Researcher: The binder covers a patch of UPF0102 protein DXB15_03245, from Eubacteriales, where a helix and its neighbouring loops present hydrophobic side chains bordered by charged ones.

The target sequence is: MNTHELGTTQEQRVADWMQQRGFYIVEKNFRCKFGEIDLIAKKDGYLIFVEVKYRSNEQYGAPREAVDWRKRQRISNAAVFYLKRYGYSMEHPCRFDVAEVSQDSIYLMENAFDYCGSFR

The starting design, a minibinder of 76 residues, is: RSRSSSRRSFAAAFREDAWEMLRAFLESMPDATDELAERAVEIAKERGLDAESTFDLAFEFDERGEPLEAFIEAIR

Structure prediction before any mutation:
Amino acid sequence: MNTHELGTTQEQRVADWMQQRGFYIVEKNFRCKFGEIDLIAKKDGYLIFVEVKYRSNEQYGAPREAVDWRKRQRISNAAVFYLKRYGYSMEHPCRFDVAEVSQDSIYLMENAFDYCGSFR
Amino acid sequence: RSRSSSRRSFAAAFREDAWEMLRAFLESMPDATDELAERAVEIAKERGLDAESTFDLAFEFDERGEPLEAFIEAIR
Repeated sequence: MNTHELGTTQEQRVADWMQQRGFYIVEKNFRCKFGEIDLIAKKDGYLIFVEVKYRSNEQYGAPREAVDWRKRQRISNAAVFYLKRYGYSMEHPCRFDVAEVSQDSIYLMENAFDYCGSFR
Repeated sequence: RSRSSSRRSFAAAFREDAWEMLRAFLESMPDATDELAERAVEIAKERGLDAESTFDLAFEFDERGEPLEAFIEAIR
């Protein structure tokens, strides 16, 4: 199994996991000129941009790592592009979540980071 | 009082950085240079345009394949 197939499989695991918990999965692997978003979901009136982060068994027990600042900027930029592309108001409720995936579990960190544009 | 869980809305946070986001978007256009993108932002501000409306217009030009120079002429 190559790295791409492994990553796609983990994203599908997260998508299924979220659907079981009442999330509606709107899109997977959204890409634009500024960045990418692994999953986009809706729940409770929110549009939710999800980063899927794989945690190997070798890292099991280690402290959780935040999404680095550059990655957060790319996700934020892609989110703006998504809103504009699909006609959402910038006032539409949005949030950024991180789904941490291990061999045996998924942990969804809701509101994991704030919007942060690409220019610091 | 401790830092509450209240967070600025996505729109409010975007507005604080909207001019920088616009500049980044303009710099992504095929014929862009840093100087041309900076000039475009300066022109928009001189005309009293708001950053979101300017971004929307630039987005339309990019979607049509129009160059940055055409966008600049449109707001000049």

How do the two meet?

Modeller: Every structure and binding outcome here is a computational estimate, and none has been measured. On the binder's first helix, Phe10 and Phe14 lie against target Val80, Met90 and Tyr115, while binder Phe25 meets target Phe34 and Phe81. The third helix contributes Phe55, Phe59 and acidic residues that pair with target Lys33, Lys84 and Arg85. Each round edits the best binder so far, called the reference, and is compared with it.

Researcher: What does alanine 24 to glycine do to binding?

Modeller: It strengthens predicted binding, and the variant becomes the reference. Either residue only grazes the target from the first helix. With glycine, however, binder Met21 gains contact with target Ser118 and Phe119, while binder Glu20 leaves that phenylalanine. Removing the methyl group may let this target loop settle closer.

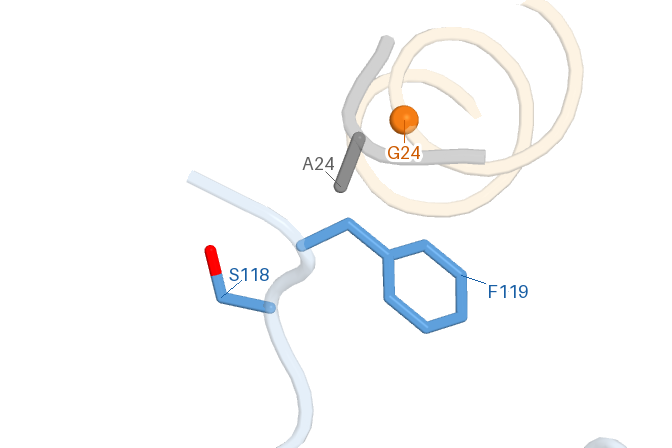
Alanine 24 to glycine near target Ser118 and Phe119, with the old side chain in gray, the new residue in orange and target residues in blue. The close-ups each come from a single predicted structure, whose polar contacts are dashed; only those that persist from model to model count as bonds in the text.

Researcher: Say what methionine 21 to phenylalanine does to the interaction.

Modeller: It tightens the modelled interaction and is carried forward. The methionine lies along target Gly117, Ser118 and Phe119. The ring keeps the last of these and reaches target Asn77 and Val80, so it may help by spanning the loop and the helix.

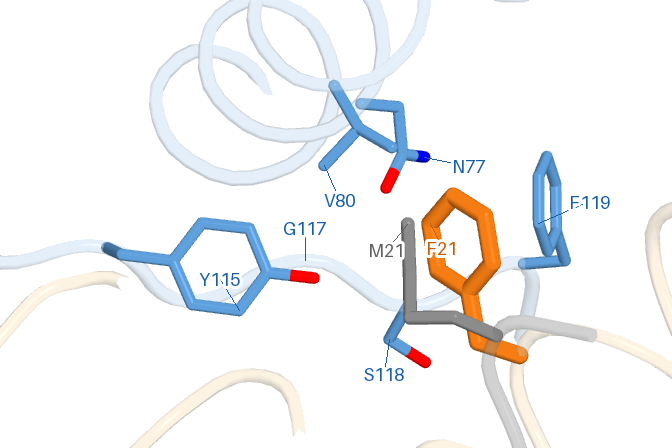
Methionine 21 to phenylalanine, with target Asn77, Val80, Ser118 and Phe119.

Researcher: Is phenylalanine 59 to aspartate good or bad news for binding?

Modeller: Very bad news in the prediction, so the reference stays. On the third helix, the ring rests against target Phe81, Lys84 and Arg85. Aspartate forms a salt bridge with that arginine but gives up the packing, and binder Ser28 loses a hydrogen bond to target Lys33. A charge pair seems a poor substitute for covering this surface.

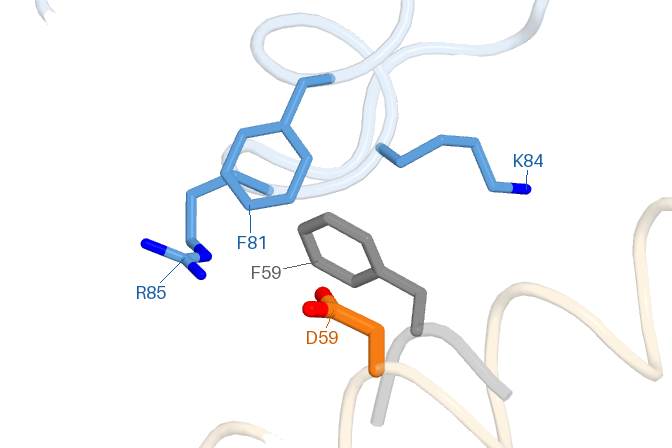
Phenylalanine 59 to aspartate, with target Phe81, Lys84 and Arg85.

Researcher: What does arginine 3 to leucine do to binding?

Modeller: Nothing notable; predicted binding holds steady, and the edit is not kept. The position lies in the binder's opening loop, where neither side chain makes lasting contact with the target.

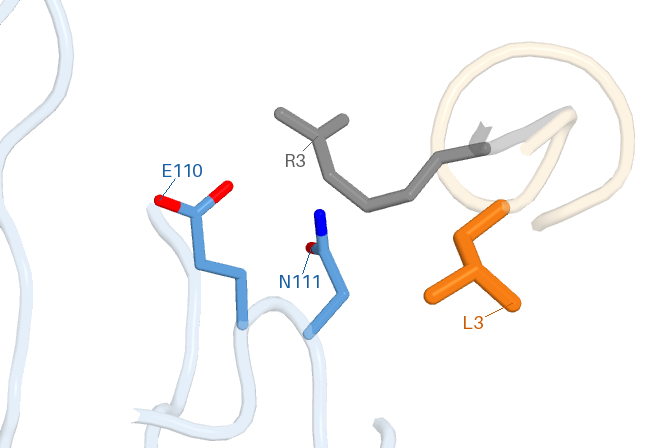
Arginine 3 to leucine near target Glu110 and Asn111, with the old binder laid onto the new pose.

Researcher: Say what phenylalanine 10 to leucine and phenylalanine 21 to asparagine do together.

Modeller: They tighten the predicted interaction, and both enter the reference. Binder Leu10 retains target Val80, Leu83, Met90 and Tyr115 but no longer reaches Ala79, Cys94 or Phe96. Binder Asn21 leaves target Asn77 and Val80, stays against Phe119 and hydrogen bonds to its backbone, which a phenylalanine side chain cannot do. Binder Phe14 and Phe55 also gain contact with target Phe119. That loop may be better held, but neither edit can take the credit alone.

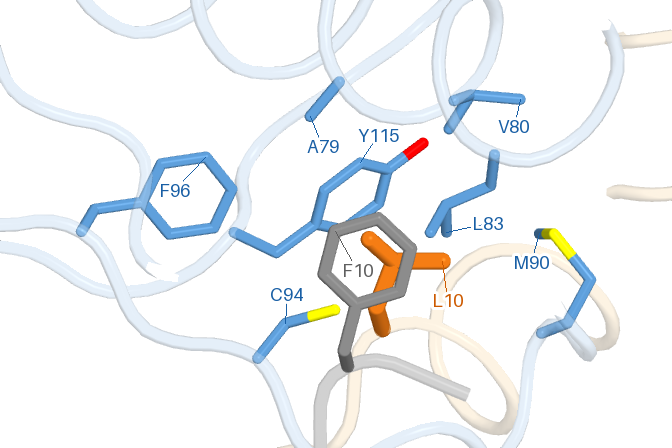
Phenylalanine 10 to leucine, with target Leu83, Met90, Phe96 and Tyr115.

Researcher: Is leucine 10 to phenylalanine, with phenylalanine 59 to isoleucine, good or bad news?

Modeller: Bad news: predicted binding is far weaker, and neither is kept. Binder Phe10 recovers target Ala79, Cys94 and Phe96, while binder Ile59 holds target Phe81 and Lys84 but loses Arg85. Binder Phe14 also loses target Phe119. Isoleucine may cover the target helix less well than a ring, though either edit could be responsible.

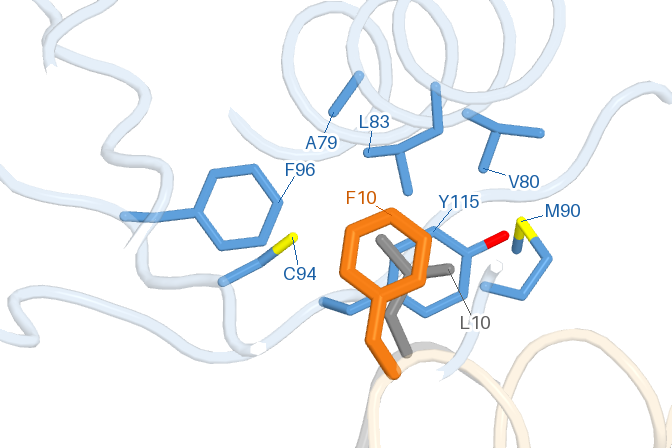
Leucine 10 to phenylalanine, with target Ala79, Met90, Cys94 and Phe96.

Researcher: What do arginine 15 to histidine and phenylalanine 25 to leucine do to binding?

Modeller: They strengthen computed binding, and both are carried forward. Each removes contacts from the first helix: histidine lacks the arginine's salt bridge to target Glu91, and leucine keeps target Phe81 while releasing Phe34 and Phe119. Elsewhere, target Arg120 gains a salt bridge with binder Glu20 and contact with binder Arg23. The helix may sit better overall, but this round cannot separate the edits.

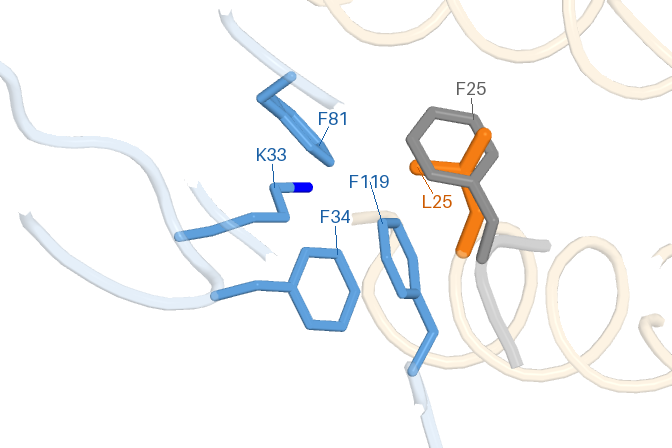
Phenylalanine 25 to leucine, with target Phe34, Phe81 and Phe119.

Researcher: Say what serine 28 to alanine does to the interaction.

Modeller: Nothing notable; the modelled interaction holds, and serine stays. Alanine loses the side-chain hydrogen bond and packing with target Lys33, but preserves the backbone hydrogen bond to it and the contact with target Phe34. The hydroxyl appears dispensable at this end of the first helix.

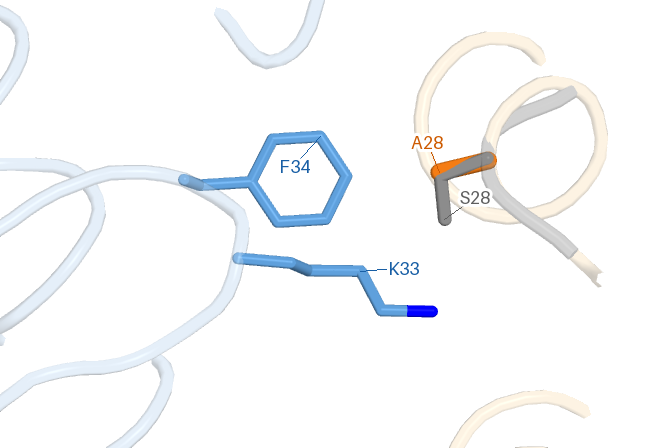
Serine 28 to alanine, with target Lys33 and Phe34.

Researcher: Is alanine 32 to glycine good or bad news?

Modeller: Neither, by the prediction, so the reference is unchanged. Neither residue engages the target from this binder loop. Binder Arg23 and Glu27 lose their contacts with target Arg120, apparently at little cost.

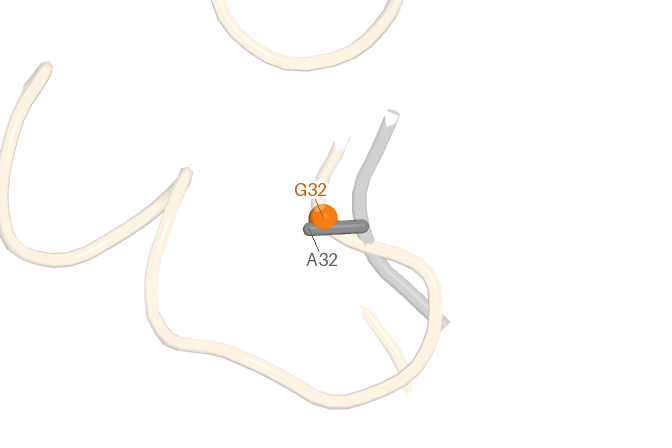
Alanine 32 to glycine, with no target residue close enough to be drawn.

Researcher: What does leucine 25 to tyrosine do to binding?

Modeller: It greatly weakens predicted binding, so leucine stays. Tyrosine lies against target Phe34 and Phe119 instead of Phe81. Binder Phe14 also loses target Val80, and binder Asn21 stops packing against target Phe119. The larger ring, with its polar hydroxyl, probably fits the leucine's space poorly and disturbs its neighbours.

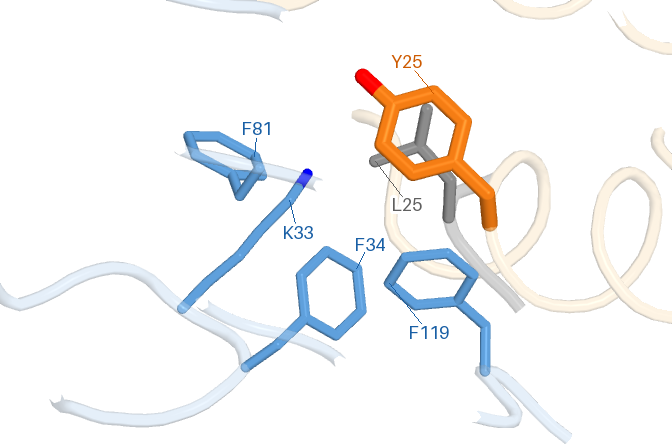
Leucine 25 to tyrosine, with target Phe34, Phe81 and Phe119.

Researcher: Say what leucine 25 to phenylalanine does to the interaction.

Modeller: It loosens the predicted interaction, less severely than tyrosine, and is dropped. The ring touches target Phe34 in place of Phe81, and binder Glu20 and Arg23 lose their hold on target Arg120. Since this undoes just one edit of the earlier pair, it shows that the prediction favors leucine here in its own right.

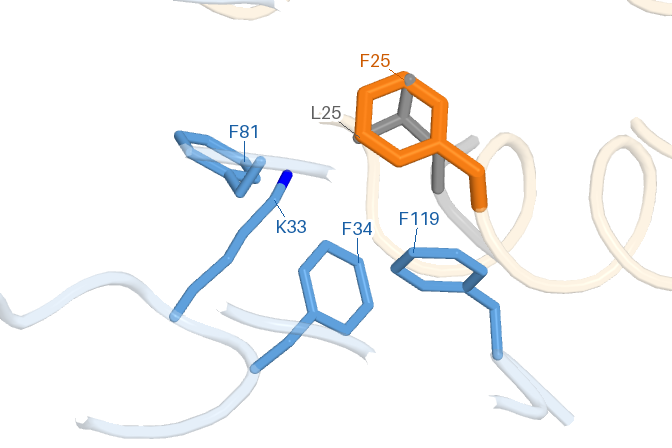
Leucine 25 to phenylalanine, with target Phe34, Phe81 and Phe119.

Researcher: Is glutamate 42 to alanine good or bad news?

Modeller: Neither; computed binding is about the same, and glutamate remains. The position is on the binder's second helix and has no stable target contact with either side chain.

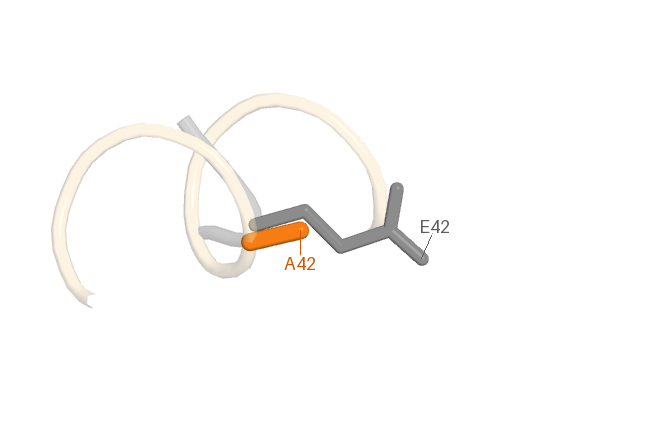
Glutamate 42 to alanine, with no target residue near enough to be drawn.

Researcher: What does arginine 23 to glutamine do to binding?

Modeller: Predicted binding holds steady, and the reference keeps arginine. Binder Arg23 touches target Arg120, placing two positive charges close together. Glutamine keeps the contact without the repulsion, but binder Glu20 loses its salt bridge to the same target residue. The effects may cancel, or both may be small.

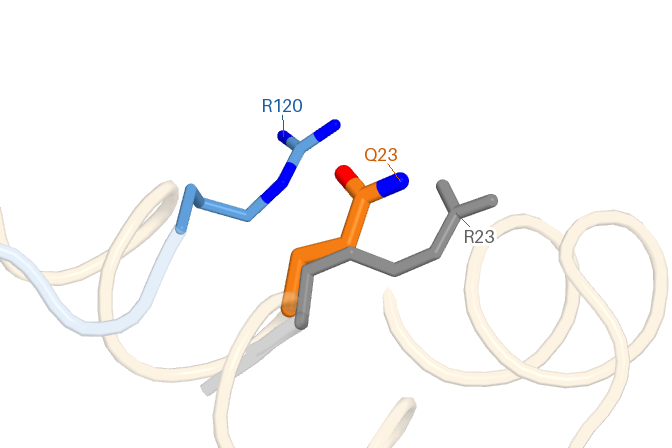
Arginine 23 to glutamine, with target Arg120.

Researcher: Say what leucine 10 to tyrosine and leucine 25 to tryptophan do together.

Modeller: They loosen the modelled interaction greatly, and both leucines stay. Each ring keeps the old contacts, with binder Tyr10 adding target Cys94 and binder Trp25 adding target Phe34 and Phe119. Yet binder Ala11 loses target Met90, and binder Asn21 loses its hydrogen bond to the target backbone. The bulk may keep neighbours from seating, though each ring's share is unknown.

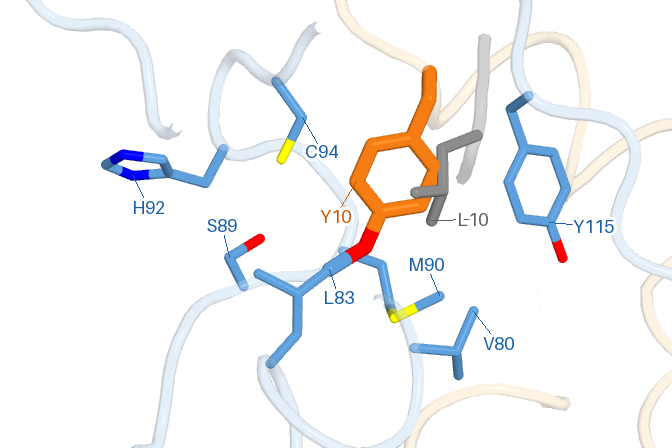
Leucine 10 to tyrosine, with target Leu83, Met90, Cys94 and Tyr115.

Researcher: Is leucine 10 to aspartate, with asparagine 21 to glutamine, good or bad news?

Modeller: Very bad news for predicted binding, and neither is kept. The binder cannot be placed reliably, so there are no new contacts to interpret. Aspartate would bring a charge to where leucine meets target Leu83, Met90 and Tyr115, and the longer glutamine might miss the backbone of target Phe119. Both reasons are inferences from chemistry.

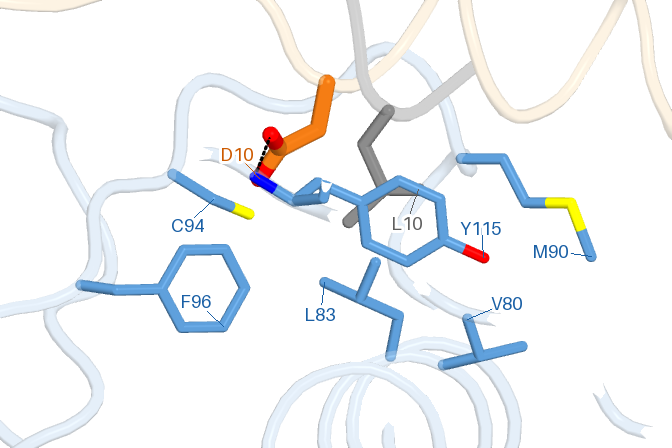
Leucine 10 to aspartate, with target Leu83, Met90 and Tyr115.

Researcher: What do arginine 7 to glutamate and leucine 25 to phenylalanine do to binding?

Modeller: They weaken predicted binding, so the reference stands. In the opening loop, binder Arg7 forms a salt bridge with target Asp114, which the negatively charged glutamate only brushes. Binder Phe25 trades target Phe81 for Phe34 and Phe119. That edit is unfavorable alone, so the loss need not come from the broken bridge.

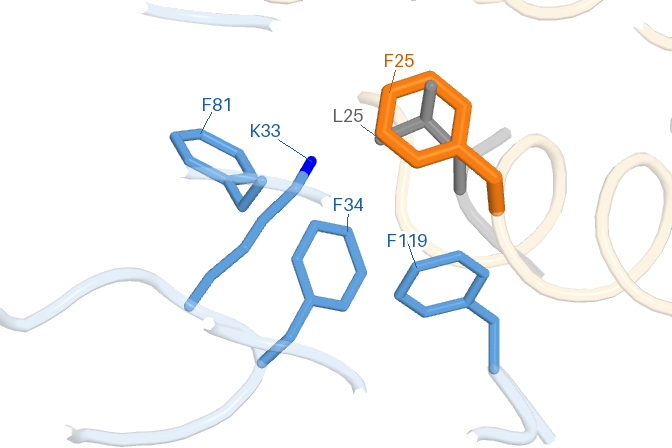
Leucine 25 to phenylalanine, with target Lys33, Phe34, Phe81 and Phe119.

Researcher: Say what asparagine 21 to phenylalanine and glycine 24 to asparagine do to the interaction.

Modeller: They loosen the computed interaction sharply, and neither is carried forward. Binder Phe21 reaches target Asn77, Val80 and Tyr115 but gives up the hydrogen bond to Phe119. Binder Asn24 rests against that same target phenylalanine, which glycine hardly touches. The binder shifts, and its Arg23 and Glu27 lose target Arg120. Crowding at position 24 would fit glycine's advantage over alanine, but the pair leaves the cause open.

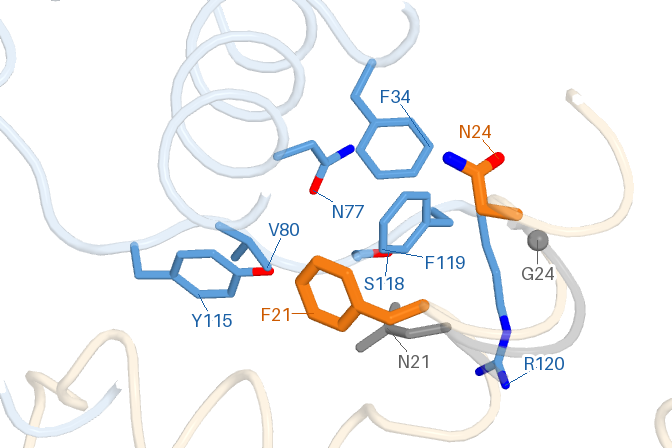
Asparagine 21 to phenylalanine and glycine 24 to asparagine, with target Asn77, Val80, Tyr115, Phe119 and Arg120.

Researcher: Is arginine 7 to alanine good or bad news?

Modeller: Neither; predicted binding holds, and arginine stays. Alanine loses the salt bridge and packing with target Asp114, while binder Phe14 gains target Lys84. The bridge seems to add little, as is common for exposed charge pairs on loops.

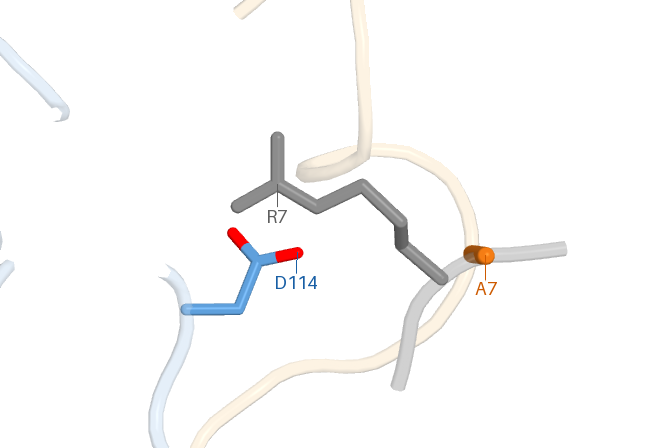
Arginine 7 to alanine, with target Asp114.

Researcher: Which design ranks best overall?

Modeller: The one carrying Leu10, His15, Asn21, Gly24 and Leu25, whose predicted binding is far better than the start's and whose interface is modelled with confidence.

Its sequence is: RSRSSSRRSLAAAFHEDAWENLRGLLESMPDATDELAERAVEIAKERGLDAESTFDLAFEFDERGEPLEAFIEAIR

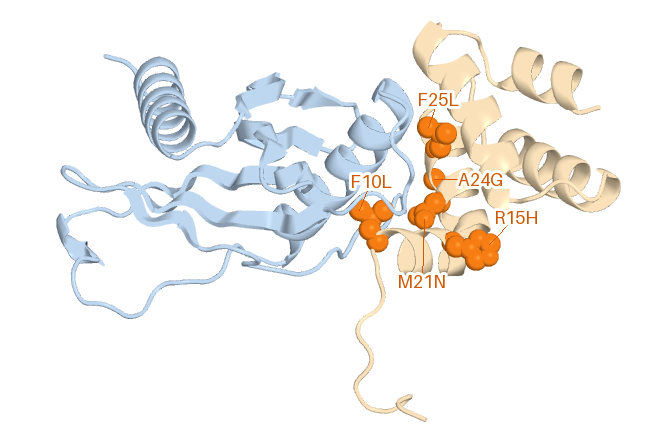
The whole final complex, with the target in pale blue, the binder in pale orange and side chains that differ from the start as orange spheres.

Researcher: What does this target want from a binder?

Modeller: The predictions favor two helices with well-fitted hydrophobic side chains. On the first, binder Leu10 and Phe14 cover the patch around target Met90, and binder Leu25 meets target Phe81. Beside target Phe119, they favor glycine at binder position 24 and an asparagine at 21 that bonds to the target backbone, although the support for Leu10 and Asn21 comes only from paired edits. On the third helix, they favor phenylalanine at 59 against target Phe81, Lys84 and Arg85.

Acidic binder residues pair with target Lys33, Lys84, Arg85 and Arg120 around the rim, but no round edits them directly. Binder positions 3, 7, 23, 28, 32 and 42 tolerate the single edits tried. The predictions argue against aromatic rings at 25 and aspartate at 59 and, less certainly, against aspartate or tyrosine at 10, a larger residue at 24 and isoleucine at 59. They often favor the side chain that leaves room for its neighbours over one that touches more of the target.